Mutating a nanobody against a streptococcal DJ-1/PfpI protein

The starting design was a nanobody modelled against a DJ-1/PfpI domain-containing protein from Streptococcus. All structures and binding outcomes here were computed, not measured. Numbering is sequential along each chain.

Target: MKKVLCIIYPNFSLYEITTLTSTLALSFDITIDYVASENSIVVSEDGLSCQPTKTLNQIRIEDYSCVILPGMVNIGPALQDEKLISFLRSLNEQDILIAAISSSGKFQSKSCPAR

Starting nanobody: QVQLQESGGGLVQAGGSLRVSCAASGRITSSYVMAWFRQAPGKEREFLAAMFGDGRTDYGDSVRGRFTISRDYAKNSVDLQLDGLRPEDTAVYYCAALLLEVTGGRLRFEYYWGQGTQVTVSS

The predicted pose of the binder on its target:
Amino acid sequence: MKKVLCIIYPNFSLYEITTLTSTLALSFDITIDYVASENSIVVSEDGLSCQPTKTLNQIRIEDYSCVILPGMVNIGPALQDEKLISFLRSLNEQDILIAAISSSGKFQSKSCPAR
Amino acid sequence: QVQLQESGGGLVQAGGSLRVSCAASGRITSSYVMAWFRQAPGKEREFLAAMFGDGRTDYGDSVRGRFTISRDYAKNSVDLQLDGLRPEDTAVYYCAALLLEVTGGRLRFEYYWGQGTQVTVSS
Repeated sequence: MKKVLCIIYPNFSLYEITTLTSTLALSFDITIDYVASENSIVVSEDGLSCQPTKTLNQIRIEDYSCVILPGMVNIGPALQDEKLISFLRSLNEQDILIAAISSSGKFQSKSCPAR
Repeated sequence: QVQLQESGGGLVQAGGSLRVSCAASGRITSSYVMAWFRQAPGKEREFLAAMFGDGRTDYGDSVRGRFTISRDYAKNSVDLQLDGLRPEDTAVYYCAALLLEVTGGRLRFEYYWGQGTQVTVSS
């Protein structure tokens, strides 16, 4: 079974994704890689310190069935992150399911299917 | 396609004010995040401000309280009011537009930059 890729970046909305990630991991036994641009602690918008499991340089998109994009509250750091921007741009060209979760942003969200 | 053109740069005395404007040639819907950056010679590009479609704003630490971003959907523009200018604010100011939208499980990602406008602050 293919894994799920969850992108994390400074001030990402952890609470918006937790129901989805817990269902995938605990109910369907799906491996989730939490992927950041650098191998360093990423702090969520509500202050939790998150260690990425992999970096963008360490993944192959073919290994994943879905990409989870958490909401962006503090967009400045993300807009300056060339590795993240390049990755997001590359997703335009991929036939991979994207689940973006935001209650207030311009993102339209759809849950990752557990398949 | 979106094309962005900045205007309103120029020479201003320290302590002065200036308003830079970004005109878009394509329709900028509320799905776009509009942002301002600057780059001085020999320095990395610096984030200044962003405005989300719902009106939420975000500011870089160096300019918080001095710069104000505003957006006019009818004019298809985004402006940055520069107050309390200092010589270290001298830079080329760039407008950017980001679309990151997921529909039917597919990503639409667009990220456009303007050509920049020079702001020079004399002492």

The nanobody's CDR3 laid Leu98, Leu100, Val102, Leu107, Phe109 and Tyr111 across a largely hydrophobic target surface that included Leu79, Ile85, Leu88, Leu91, Ile98 and Phe107. Val33 in CDR1 and Phe52 in CDR2 met target Ile75, while framework residues Phe37, Arg45 and Phe47 gathered around target Gln80.

1. Leu100→Arg in CDR3 reduced predicted target engagement relative to the starting design. Leucine had rested against target Phe107. Arginine kept that contact, reached target Leu69, and hydrogen-bonded to Tyr9 and the Pro70 backbone. Burying a charge may have cost more than those bonds returned, and the mutation was dropped.

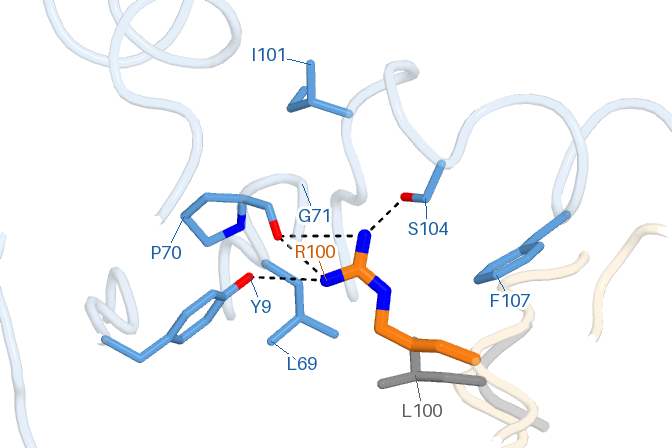
Leu100→Arg near target Tyr9, Leu69, Pro70 and Phe107, with the old side chain gray, the new one orange and target residues blue. These views use one predicted model apiece and draw its polar contacts as dashes; the description keeps to bonds found in a majority of the models.

2. Incorporating Ser31→Arg in CDR1 and Phe52→Tyr in CDR2 was predicted to boost affinity. Position 31 only grazed target Lys106 either way. Tyr52 kept the ring against target Ile75 and added a hydrogen bond to its backbone, although binder Val33 lost touch with Ile75. The new bond is a plausible cause, but the mutations were not separated. This variant became the running best.

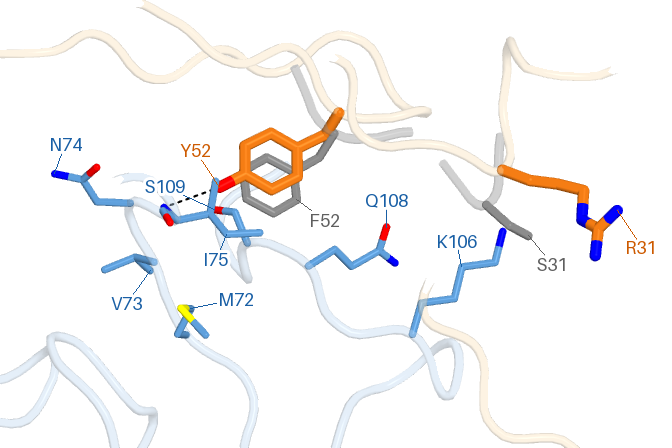
Ser31→Arg and Phe52→Tyr with target Asn74, Ile75 and Lys106.

3. The Phe109→Leu variant, in CDR3, was predicted to bind worse and was discarded. Leucine still touched target Leu88 and Arg89, but lost Ile85 and the backbone hydrogen bond to Asn92, and the nanobody shifted on the target. The smaller side chain probably could not span this helical patch.

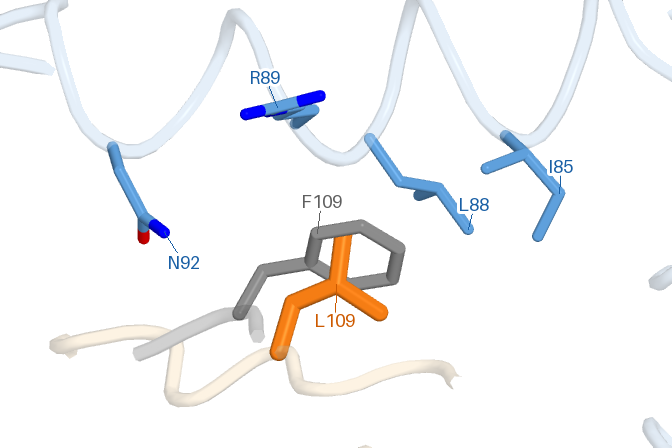
Phe109→Leu beside target Ile85, Leu88, Arg89 and Asn92.

4. For predicted binding, Arg31→Asp with Tyr52→Asn was detrimental. Neither new residue held a steady contact, so the ring packing and hydrogen bond at target Ile75 both disappeared. That seems the likelier cause, though the charge reversal near target Lys106 could have contributed. Neither mutation was kept.

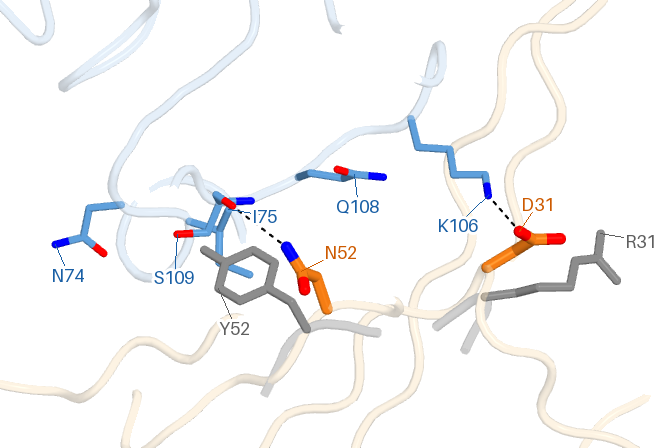
Arg31→Asp and Tyr52→Asn with target Asn74, Ile75 and Lys106.

5. Leu100→Asp left modelled engagement comparable to the running best. Aspartate stayed against target Phe107, hydrogen-bonded to its backbone, and engaged target Lys106 through packing and a bond from its own backbone. These polar gains may have just offset the cost of stripping water from a carboxylate. Leucine stayed.

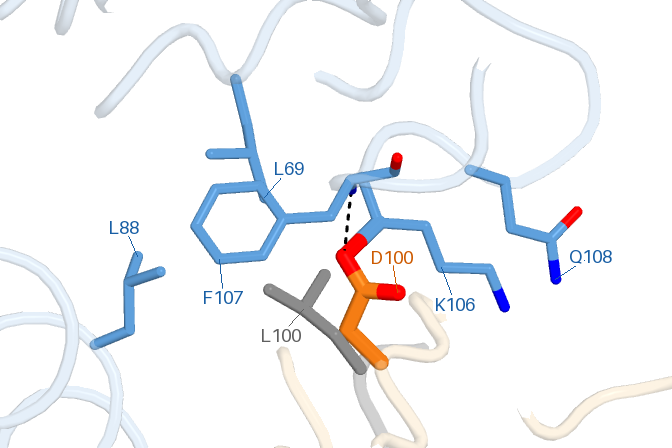
Leu100→Asp near target Leu69, Lys106 and Phe107.

6. Combining Tyr52→Trp with Arg108→Pro in CDR3 was predicted to reduce affinity sharply. Tryptophan touched target Ile75 and Lys106 but gave up tyrosine's hydrogen bond. Position 108 only brushed target Asn92 before and after, yet the neighbouring binder Phe109 lost its backbone bond to that residue. Proline may have distorted the loop, though this variant alone could not assign the blame. Both were dropped.

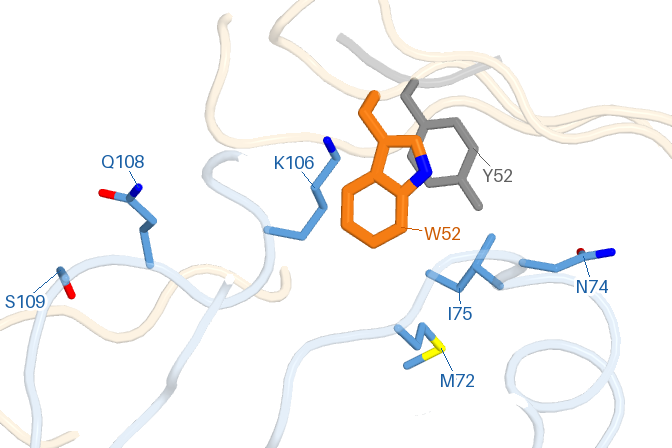
Tyr52→Trp near target Met72, Ile75 and Lys106.

7. The variant carrying Val102→Tyr and Gly105→Trp, both in CDR3, bound far worse in the model. Tyr102 kept valine's contact with target Ala100 but lost Ile98. Trp105 retained the backbone bond to target Ile98 and added contacts with Leu97, Ala99 and Lys110. Elsewhere, binder Leu100 left target Phe107, and binder Asp58 left target Asn74 and Ile75. The extra bulk probably disturbed the wider fit, and the pair was rejected.

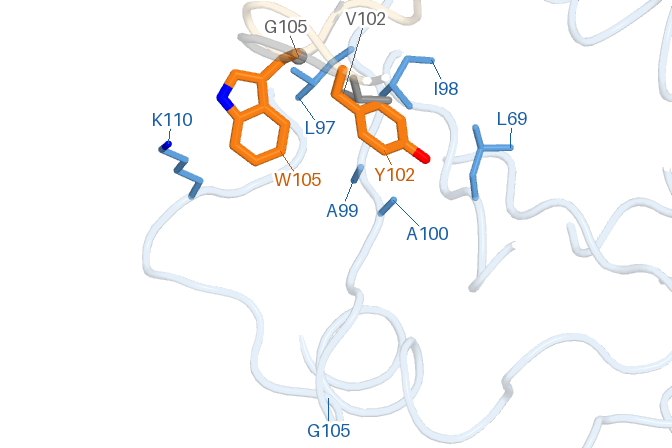
Val102→Tyr and Gly105→Trp with target Leu97, Ile98, Ala100 and Lys110.

8. Arg56→Asp in CDR2 with Arg108→Lys in CDR3 was beneficial for predicted binding. The contacts did not explain it: position 56 had no stable partner in either the running best or the variant, and position 108 still only skimmed target Asn92. An acid might suit the nearby target Lys106 and Lys110 better than arginine did, but that is conjecture. Both mutations were carried forward.

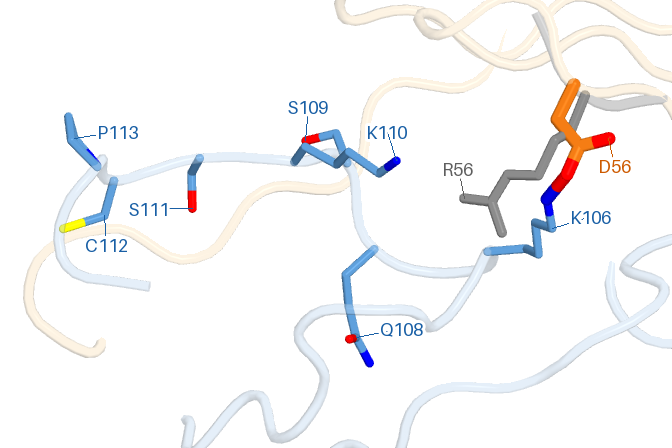
Arg56→Asp with target Lys106, Ser109 and Lys110.

9. With Leu100→Met, computed engagement was about level with the running best. Methionine extended the contact with target Phe107 to Leu69 and Leu88, and its backbone bonded to target Ser109. The longer, more flexible chain apparently offered no net advantage, so leucine remained.

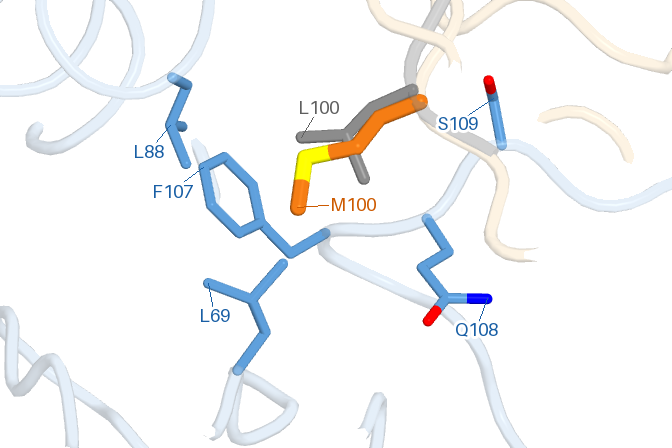
Leu100→Met among target Leu69, Leu88, Phe107 and Ser109.

10. Incorporating Tyr111→Val in CDR3 was not predicted to alter affinity appreciably. Valine preserved the packing against target Leu79 and Ile85 without tyrosine's hydrogen bond to the Leu79 backbone. Binder Leu98 gained a contact with target Ile75, while binder Asp58 lost its bond there. Nonpolar contact seemed to be the main job of position 111. The running best was unchanged.

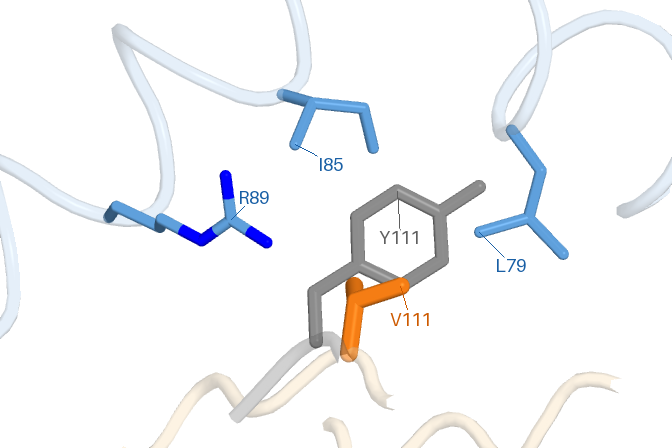
Tyr111→Val beside target Leu79, Ile85 and Arg89.

11. The Tyr111→Leu variant was expected to bind much like the running best. Leucine also covered target Leu79 and Ile85 and gave up the hydrogen bond, supporting the idea that neither the ring nor its hydroxyl was essential here. Tyrosine was retained.

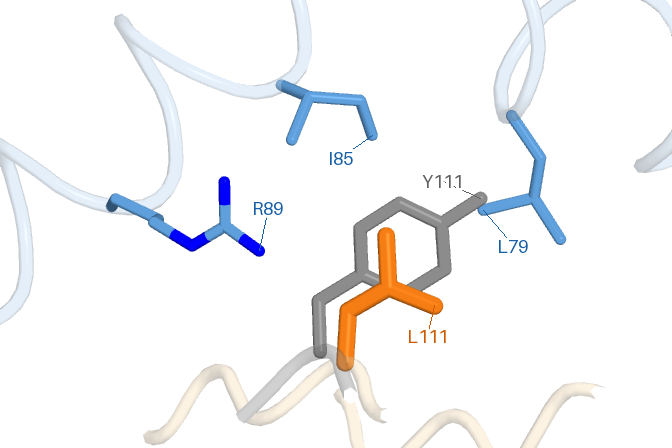
Tyr111→Leu beside target Leu79, Ile85 and Arg89.

12. For modelled binding, Tyr52→Arg with Phe109→Val was detrimental. Arg52 stayed against target Ile75 and Lys106, trading the Ile75 hydrogen bond for bonds to the backbones of Met72, Val73 and Lys106. Val109 lost target Ile85, as leucine had. That echo points toward position 109, although an arginine beside a target lysine could also have hurt. Neither was adopted.

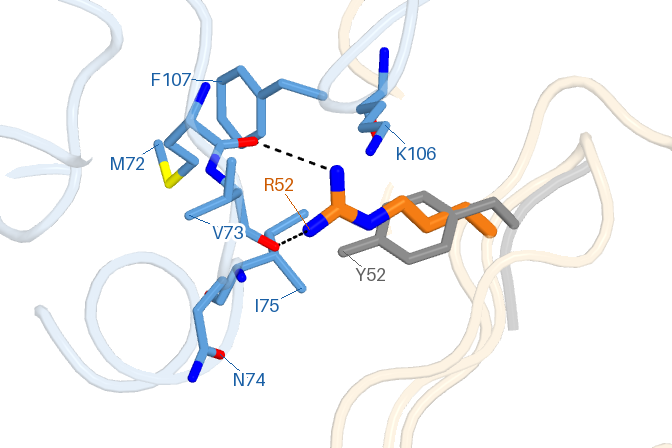
Tyr52→Arg with target Met72, Val73, Ile75 and Lys106.

13. Phe109→Gln greatly reduced predicted engagement relative to the running best. Glutamine kept target Leu88, Arg89 and the backbone bond to Asn92, but Ile85 was again left behind. Putting a polar amide against a hydrophobic patch probably compounded the loss of the ring. Phenylalanine stayed.

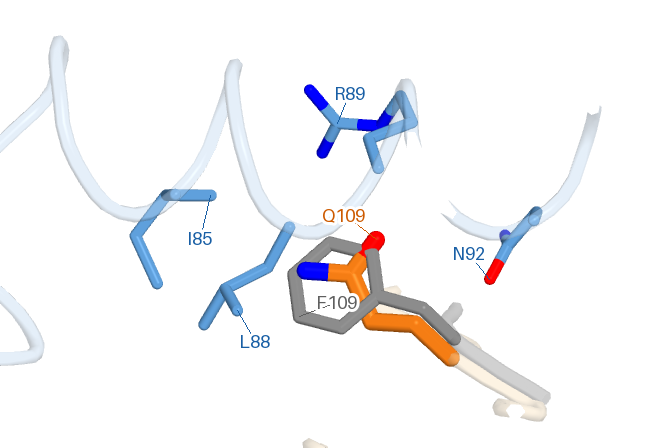
Phe109→Gln near target Ile85, Leu88, Arg89 and Asn92.

14. Introducing Leu107→Tyr in CDR3 was predicted to raise affinity. Leucine had touched target Leu88 and Leu91. Tyrosine held both, reached Asn92 and Ile98, and hydrogen-bonded to the Leu88 backbone. Binder Asp56 also came against target Lys106. These gains apparently outweighed losing the backbone bond from binder Gly105 to target Ile98 and the salt bridge from binder Arg106 to target Asp95. This became the running best.

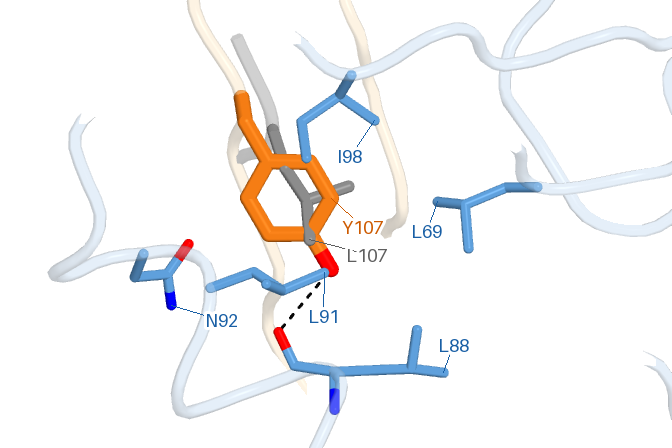
Leu107→Tyr among target Leu88, Leu91, Asn92 and Ile98.

15. The variant with Tyr52→Trp alone bound about the same in the model and was not kept. Tryptophan lost the hydrogen bond to target Ile75 but added Phe107 to its contacts with Ile75 and Lys106, seemingly an even trade. This suggests that proline was the main problem in variant 6, although the surrounding sequence had since changed.

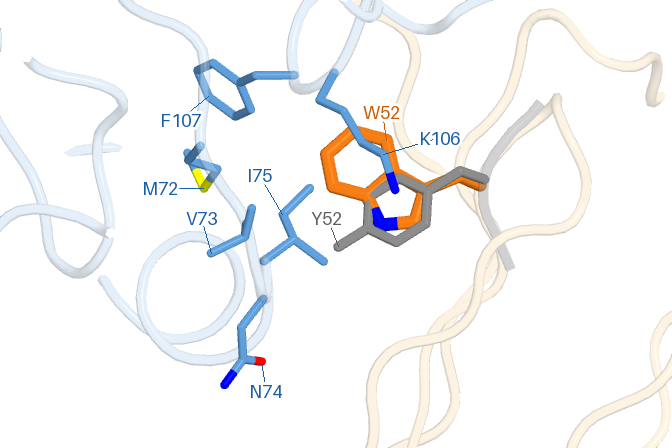
Tyr52→Trp with target Ile75, Lys106 and Phe107.

16. Tyr107→Gly was strongly detrimental to predicted binding. Without a side chain, the position lost target Leu88 and Leu91 and only grazed Asn92 and Ile98. The nanobody shifted, and recovering the bond from binder Gly105 to target Ile98 did not compensate. Glycine probably left hydrophobic surface uncovered and loosened the loop, and it was rejected.

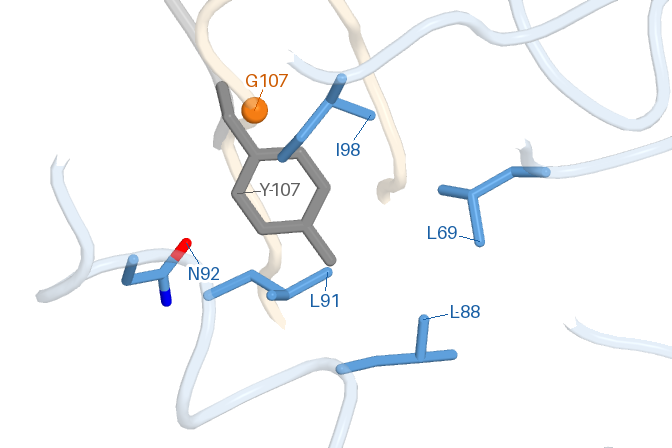
Tyr107→Gly near target Leu88, Leu91, Asn92 and Ile98.

The overall best was variant 14, carrying Ser31→Arg, Phe52→Tyr, Arg56→Asp, Leu107→Tyr and Arg108→Lys. It was predicted to bind far better than the start, with a confidently modelled interface that included a salt bridge from binder Asp56 to target Lys106.

Final nanobody: QVQLQESGGGLVQAGGSLRVSCAASGRITSRYVMAWFRQAPGKEREFLAAMYGDGDTDYGDSVRGRFTISRDYAKNSVDLQLDGLRPEDTAVYYCAALLLEVTGGRYKFEYYWGQGTQVTVSS

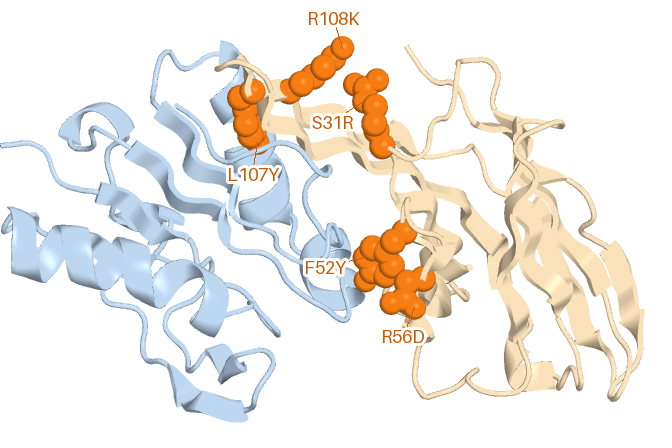
The whole final complex, with the target pale blue, the nanobody pale orange and the side chains that differ from the start as orange spheres.

For this target, the predictions favored aromatic CDR3 side chains against the hydrophobic surface around target Ile85, Leu88 and Leu91. Binder position 109 did best with phenylalanine, the only residue tried there that reached Ile85, and position 107 with tyrosine, which combined broad packing with a bond to the target backbone. At binder position 52, tyrosine or tryptophan suited target Ile75. An acid at 56 fitted near target Lys106, though its contribution was never isolated. Position 111 accepted smaller hydrophobic residues, and position 100 tolerated methionine or aspartate in place of leucine.

The predictions disfavored smaller or polar replacements for binder Phe109, glycine at 107, arginine at 100, added bulk at 102 and 105 together, and probably proline at 108. Extra contacts alone were a poor guide, since several variants gained them with no improvement in predicted binding.